Antibody substitutions at a helix and its neighbouring loops on TonB

A largely polar protein surface is awkward to bind, because an antibody must displace water from charged and amide side chains while finding enough nonpolar area to pack against. The site here, on the energy transducer TonB of Commensalibacter intestini, poses this problem across a helix and the adjacent strands and loops. All structures and effects described are model predictions, and none has been checked by experiment.

Target sequence: MRIERLILSQDGLILSLGGRPLNGISIEYPKAMIQAGKEGEVSLSCDIEETGVTSHCHITQSSGEKSFDAESLQYVRQAHYKPRLNHGVVEKEYARQYLFKFQKEQ

Starting antibody Fv: VH: EVQLVESGAEVVKPGASVKMSCKASGYTFTYYYMHWIKQTPGQGLEWIGAILPYNGETSYTQKFKVKATLTSDKSSSTAYMQLSSLTSEDSAVYFCARGGGNPQTPFYYWGQGTSVTVSS VL: DIVMTQSPASLTVSLGQRATISCRASKSVILDGFSEVHWYQQRPGQPPKLLIYLAEFLQSGVPARFNGSGSGTDFTLNIHPVEEEDAATYYCQHVLELPLTFGSGTKLEIK

Predicted starting complex, target first:
Amino acid sequence: MRIERLILSQDGLILSLGGRPLNGISIEYPKAMIQAGKEGEVSLSCDIEETGVTSHCHITQSSGEKSFDAESLQYVRQAHYKPRLNHGVVEKEYARQYLFKFQKEQ
Amino acid sequence: EVQLVESGAEVVKPGASVKMSCKASGYTFTYYYMHWIKQTPGQGLEWIGAILPYNGETSYTQKFKVKATLTSDKSSSTAYMQLSSLTSEDSAVYFCARGGGNPQTPFYYWGQGTSVTVSS
Amino acid sequence: DIVMTQSPASLTVSLGQRATISCRASKSVILDGFSEVHWYQQRPGQPPKLLIYLAEFLQSGVPARFNGSGSGTDFTLNIHPVEEEDAATYYCQHVLELPLTFGSGTKLEIK
Repeated sequence: MRIERLILSQDGLILSLGGRPLNGISIEYPKAMIQAGKEGEVSLSCDIEETGVTSHCHITQSSGEKSFDAESLQYVRQAHYKPRLNHGVVEKEYARQYLFKFQKEQ
Repeated sequence: EVQLVESGAEVVKPGASVKMSCKASGYTFTYYYMHWIKQTPGQGLEWIGAILPYNGETSYTQKFKVKATLTSDKSSSTAYMQLSSLTSEDSAVYFCARGGGNPQTPFYYWGQGTSVTVSS
Repeated sequence: DIVMTQSPASLTVSLGQRATISCRASKSVILDGFSEVHWYQQRPGQPPKLLIYLAEFLQSGVPARFNGSGSGTDFTLNIHPVEEEDAATYYCQHVLELPLTFGSGTKLEIK
């Protein structure tokens, strides 16, 4: 698995694919999942508009736990990315793929 | 830290206009929708509309389309709302609130509110 | 426009008991398996504060005594056990489509 980003949360690790948002937002390990000792992996897809905002975000593969799915969805809905460029002209990017893997320490 | 600081209370006469401000800090102003919400005792919270400072795109609830005008100033990270042709029905507290990069997100941060009183 | 019907308009609950607040949407607000409904708490003299997102998930910093449930059109906010600081007005909101609309609010008083 190619990891683009490693995020240390208070009680676990979050591995991510899909690119680093410009606006510095953070994804967090859901507290209910920490307390339950659960791990999960969420796949999502979003379009990236010419403004850099995400649109049409949806889960493509659920972790099986709604809390991981909801945290990942809320994160990508807040994200702002550099728009795709084609010879210096901004254009919409379709169906950018995201992966978030929530792992316990150890 | 994300902060939204609204302008001070306004007491104005019927028929006048008022322009209030919402100064944002702690995040990249142009990347997020700014929303405006009216609060009255009888009608609770009403969404007025939103602006994306990046390109100035606005949307409004139909009821407010003539009453309210949303603008922003990127250089000062400030959103503005102007209310025109004021009547006593416009007396309310007006909040600015920041959502996400998508207009269909919750309002994660709120200003403290601007009180507008329309008095003859 | 989607109408959010909230009930009761007010309720008084004894300290330590359960408060139950209902919200009904005029049409289903499901998108991609999640209900696009959020709950806000507004204490007297303060702005609203996000409490629950997507009908059932607690926003960061919100105590576990708050519980959101429901799907599609019918949603419930439960507070158990009720504490003094919970005296506030609670609003539901949908964000499925524009215009965004709120419920009329429920004022919770503690006796």

Residues are numbered sequentially along each chain, without an antibody numbering scheme. Each mutant is built on and compared with the working design, the best so far, which is initially the starting Fv.

1. Heavy Y31F + light F34Y is expected to reduce affinity sharply. In the working design, heavy Y31 in CDR-H1 lies against target L22, N23 and H80, while light F34 in CDR-L1 covers D69, A70 and L73 of the target helix. One ring loses a hydroxyl and the other gains one, possibly at a cost on this partly nonpolar patch. The mutant cannot be placed reliably on the target and is dropped.

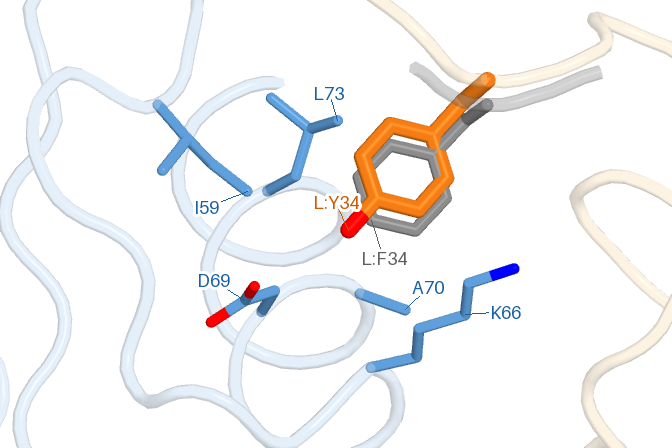
Light F34Y beside target D69, A70 and L73, with the old side chain in gray, the new one in orange and target residues in blue. Each close-up shows one of several predicted models, with close polar atoms joined by dashes; the text goes by what most predictions agree on, which may be fewer bonds.

2. For heavy G100D + light E36D + light Y53H, a large loss of affinity is predicted. Light E36 forms a salt bridge with target R77, which the shorter aspartate may struggle to reach. Heavy G100 gains a charge near target R77 and Q78, and framework residue light Y53 becomes a smaller ring beside target A70 and Q74. No dependable complex emerges to separate these effects, and none of the substitutions is kept.

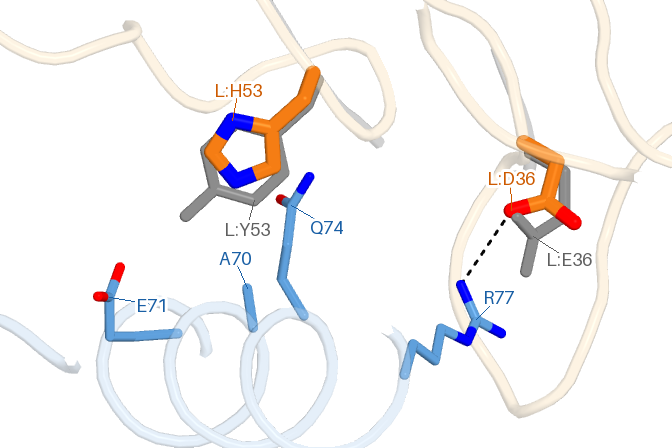
Light Y53H and light E36D with target A70, Q74 and R77.

3. Heavy Y54S + light Y53L is expected to weaken binding greatly and is set aside. Both tyrosines provide packing, heavy Y54 in CDR-H2 on target T51 and light Y53 on the target helix. Serine offers much less surface and leucine a different shape, but the binding geometry is too uncertain to show which matters.

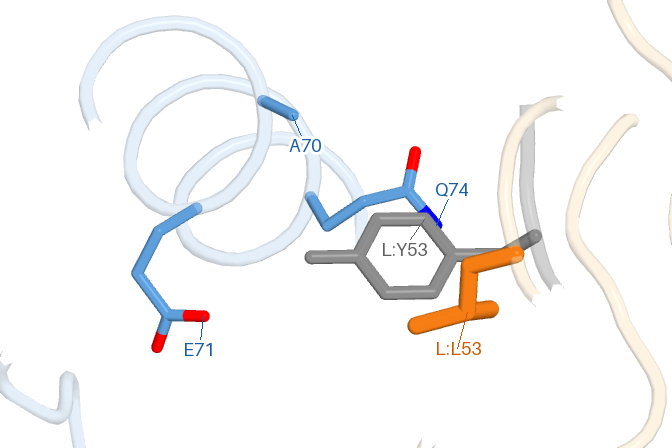
Light Y53L with target A70, E71 and Q74.

4. Predicted affinity falls steeply with heavy Y32H + heavy G100R, so the working design stands. Heavy Y32 both packs against and hydrogen bonds to target N23, contacts that histidine may not reproduce. Arginine at heavy 100 would bring bulk and like charge close to target R77. Both explanations are tentative, since the mutant has no well-defined placement.

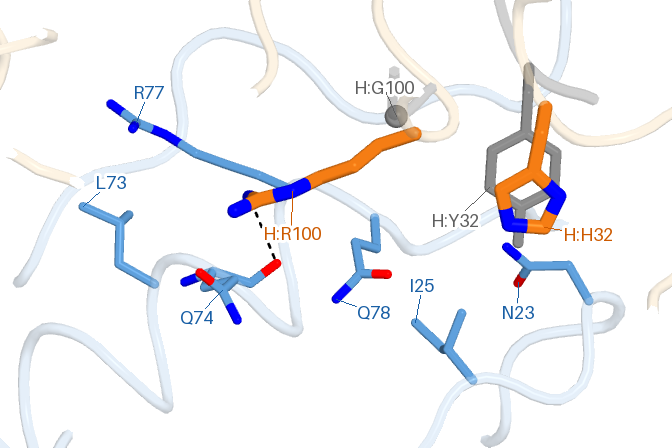
Heavy G100R and heavy Y32H with target N23, R77 and Q78.

5. Heavy L52N + heavy Y54G + light V95T is expected to reduce affinity and is not retained. Heavy Y54 rests on target T51 and heavy L52 grazes it, whereas neither replacement keeps a stable contact. Light 95 makes no consistent contact in either form, so the loss of nonpolar cover over target T51 is the likeliest cause.

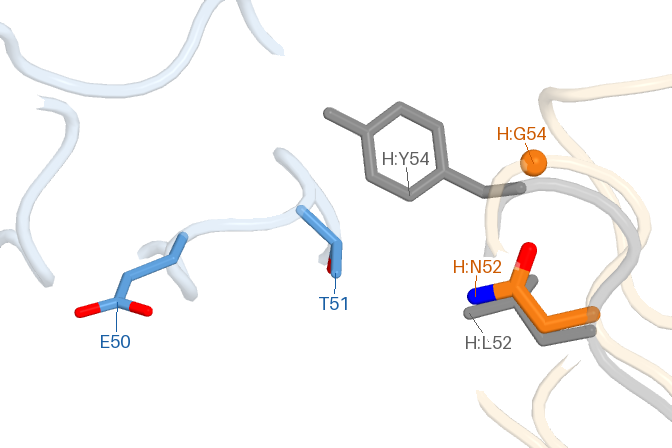
Heavy Y54G and heavy L52N beside target E50 and T51.

6. With heavy R98I + light Y53G, predicted affinity is essentially unchanged. Light 53 gives up its packing on target A70 and now only brushes Q74, and heavy 98 loses a marginal contact with target Q78. Elsewhere, the heavy Y32 hydrogen bond and heavy Y54 packing disappear, but light L54 reaches target Q74, heavy L52 reaches H80 and heavy Y108 hydrogen bonds to Q78. These shifts may offset one another, suggesting that a ring at light 53 is dispensable in this setting. The working design stays as it is.

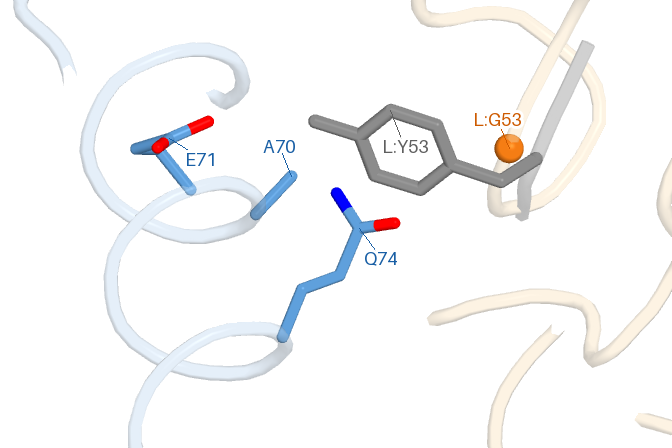
Light Y53G with target A70, E71 and Q74.

7. Heavy N102Q + light F57L is expected to reduce affinity markedly and is discarded. Heavy N102 in CDR-H3 sits loosely by target T54, S55 and R77, where an extra methylene could misplace its amide. Light F57 in CDR-L2 packs against target K66, S67 and A70. The mutant yields no trustworthy structure in which to follow either change.

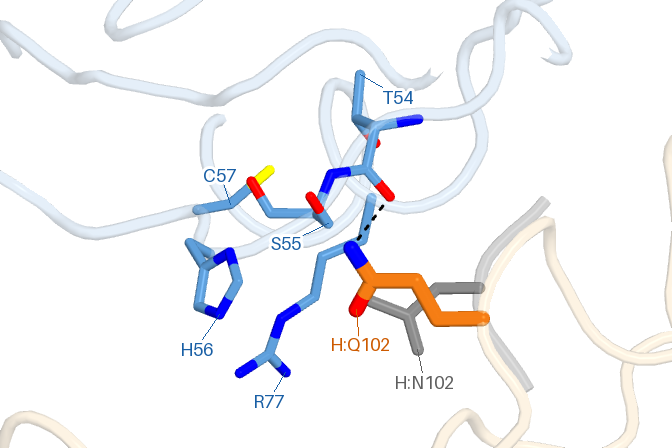
Heavy N102Q with target T54, S55 and R77.

8. Much weaker binding is predicted for light L54M + light F57L, which is not carried forward. Both original residues contact target A70, and both replacements remain hydrophobic, yet the complex becomes poorly defined. Light F57L has now appeared in two unfavorable mutants, but never alone, so its own effect is unresolved.

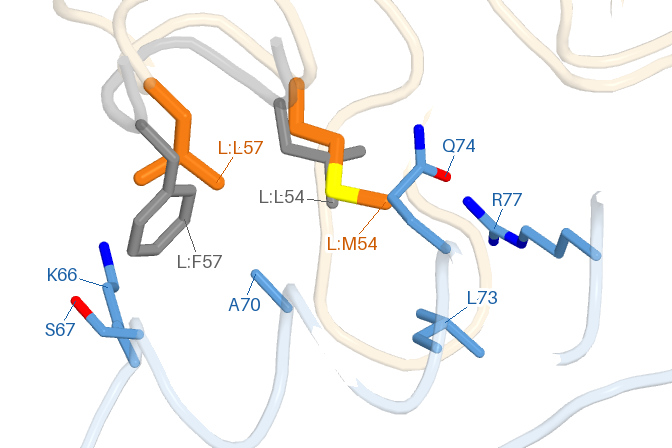
Light L54M and light F57L with target K66, S67 and A70.

9. Heavy Y31H + heavy L52R + light F34Y is expected to lower affinity substantially. It shrinks the ring against target L22, N23 and H80, introduces a long cation near target T51 and again adds a hydroxyl near target A70 and L73. Any of these could disturb packing. No reliable arrangement is found, and the working design is retained.

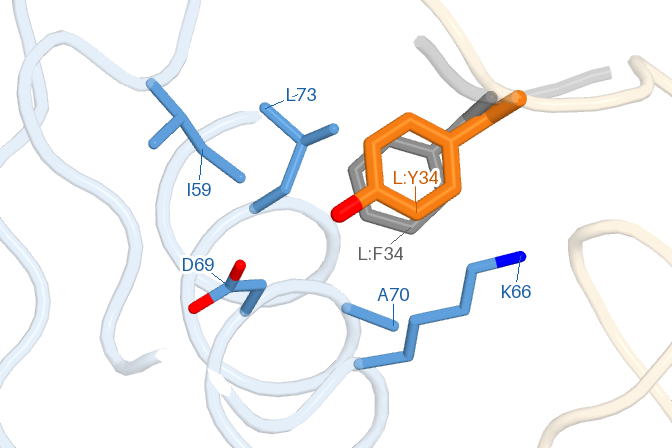
Light F34Y with target D69, A70 and L73.

10. The combination heavy Y54D + heavy G101D + light F34W brings a large predicted drop in affinity and is abandoned. Carboxylates replace the ring on target T51 and a glycine near target V53, R77 and Q78, where shedding their water could be costly. Tryptophan may also be too large for the site of light F34. The model does not settle on a binding mode that would distinguish these possibilities.

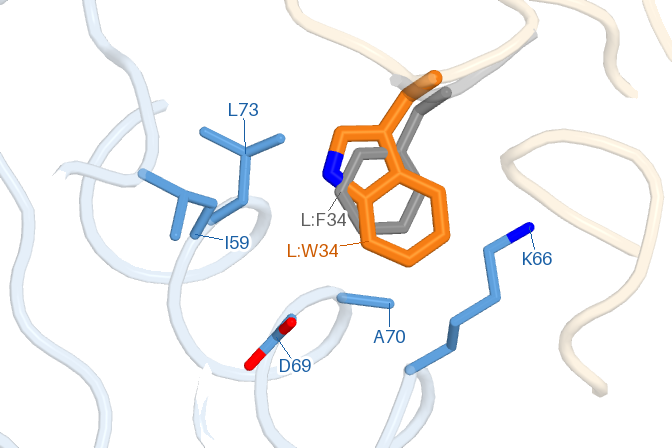
Light F34W, overlaid on the working design's pose, with target D69, A70 and L73.

11. Heavy Y31R + heavy Y54R + light E36D is expected to reduce affinity severely and is not kept. Flexible cations replace the rings on target H80 and T51, and the acidic partner of target R77 is shortened again. The mutant's position on TonB is uncertain, perhaps because three separate contact points change at once.

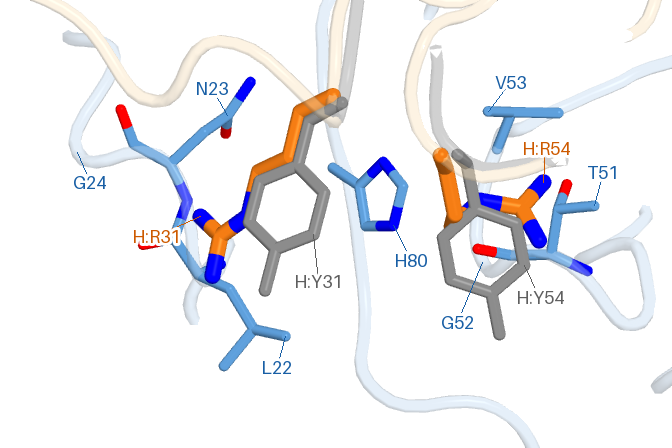
Heavy Y31R and heavy Y54R, overlaid on the working design's pose, with target L22, N23, T51 and H80.

12. Heavy Y32D + light Y53F is expected to enhance affinity and becomes the working design. Heavy D32 keeps a hydrogen bond to target N23 but loses the packing, while light F53 still rests on target A70 and Q74. Heavy T105 gains contact with target Q78, and light L54 takes up packing on Q74 as heavy Y108 loses it. Removing the light-chain hydroxyl may ease burial of the ring against the helix, although neither substitution is tested alone.

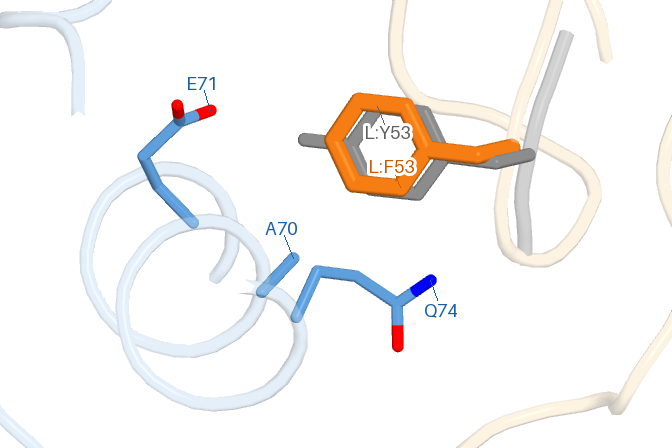
Light Y53F with target A70, E71 and Q74.

13. Predicted affinity rises with heavy D32Y + heavy Y54I, and both are carried forward. The restored heavy Y32 packs on target N23 again while keeping the hydrogen bond. Heavy I54 maintains contact with target T51, now joined by heavy L52 and N55, and heavy L52 also reaches target V53; heavy T105 loses target Q78. Compact, branched isoleucine may let CDR-H2 settle closer while supplying nonpolar packing that serine, glycine, aspartate and arginine would provide less well. The reversion could also contribute.

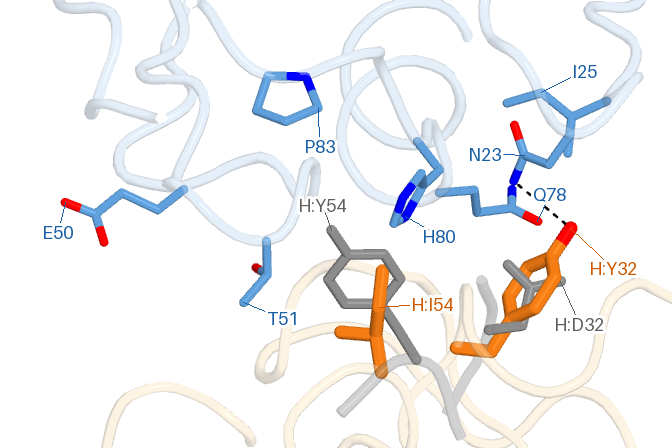
Heavy D32Y and heavy Y54I with target N23, T51 and H80.

14. Heavy P53T + heavy Y108D + light F57S is expected to enhance affinity, giving a new working design. Heavy 53 has no stable target contact before or after. Heavy D108 loses the tyrosine's hydrogen bond to target Q74 and most of its contact with Q78, and light S57 only skims target A70. The salt bridge from light E56 to target K66 and the heavy N55 contact also go. In return, heavy Q104 packs on target R77, heavy T105 on Q78 and light F34 on I59. Trimming two aromatics may allow these residues to seat better, though the contacts explain the gain only partly.

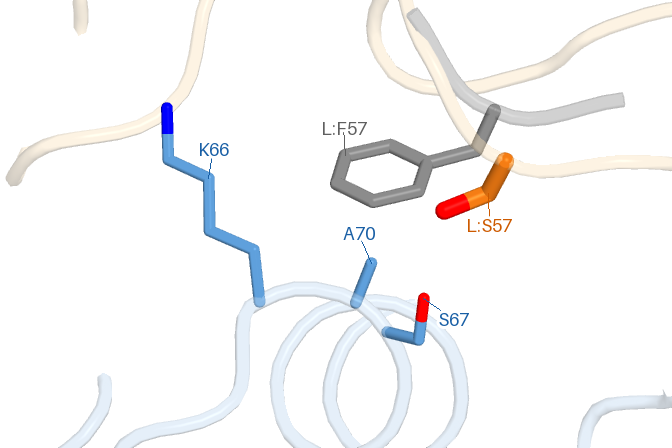
Light F57S with target K66, S67 and A70.

15. Heavy T105Y + light F34R is expected to reduce affinity greatly, and the working design is kept. Heavy Y105 retains packing on target R77 and Q78, adds Q74 and hydrogen bonds to Q78. Light R34 forms a salt bridge with target D69, and light E56 regains target K66, but light 34 no longer covers target I59, A70 or L73. Exposed salt bridges probably repay little of that lost hydrophobic packing, although the larger heavy Y105 may share responsibility.

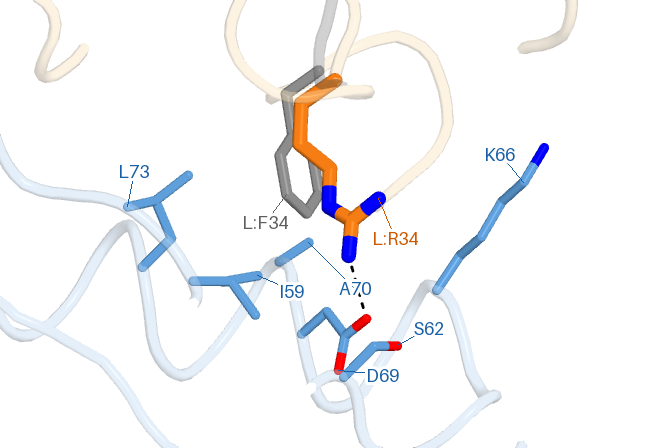
Light F34R with target I59, D69, A70 and L73.

The best design overall is mutant 14, carrying heavy P53T + Y54I + Y108D and light Y53F + F57S. Its interface is modelled with confidence, and its predicted affinity is far above that of the starting Fv.

Final antibody Fv: VH: EVQLVESGAEVVKPGASVKMSCKASGYTFTYYYMHWIKQTPGQGLEWIGAILTINGETSYTQKFKVKATLTSDKSSSTAYMQLSSLTSEDSAVYFCARGGGNPQTPFDYWGQGTSVTVSS VL: DIVMTQSPASLTVSLGQRATISCRASKSVILDGFSEVHWYQQRPGQPPKLLIFLAESLQSGVPARFNGSGSGTDFTLNIHPVEEEDAATYYCQHVLELPLTFGSGTKLEIK

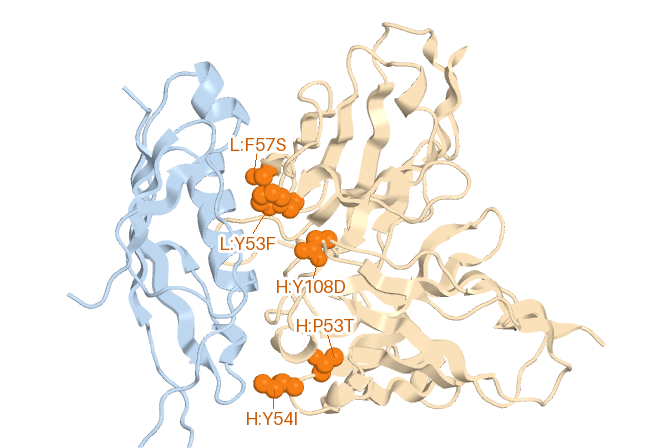
The final complex, with the target in pale blue, the antibody in pale orange and side chains that differ from the start as orange spheres.

The predictions favor nonpolar cover on the target helix, with phenylalanine at light 34 over target I59, A70 and L73, and light F53 and L54 around A70. Target R77 is met by the full-length carboxylate of light E36 and by heavy N102, Q104 and T105, with N102 also hydrogen bonding to the backbone of target T54. On the target loops, the favored partners are tyrosines at heavy 31 and 32 for L22, N23 and H80, and aliphatic heavy L52 and I54 for T51. Aromatics at heavy 108 and light 57 appear dispensable, as does the salt bridge to target K66.

The models disfavor mutants that replace light F34 or heavy Y31, shorten light E36, put charge at heavy 100 or 101, or make heavy 54 very small or charged. Each of these changes comes with other substitutions, so the cautions are inferences. Above all, the predictions favor preserving the nonpolar packing at this site over exchanging it for additional salt bridges.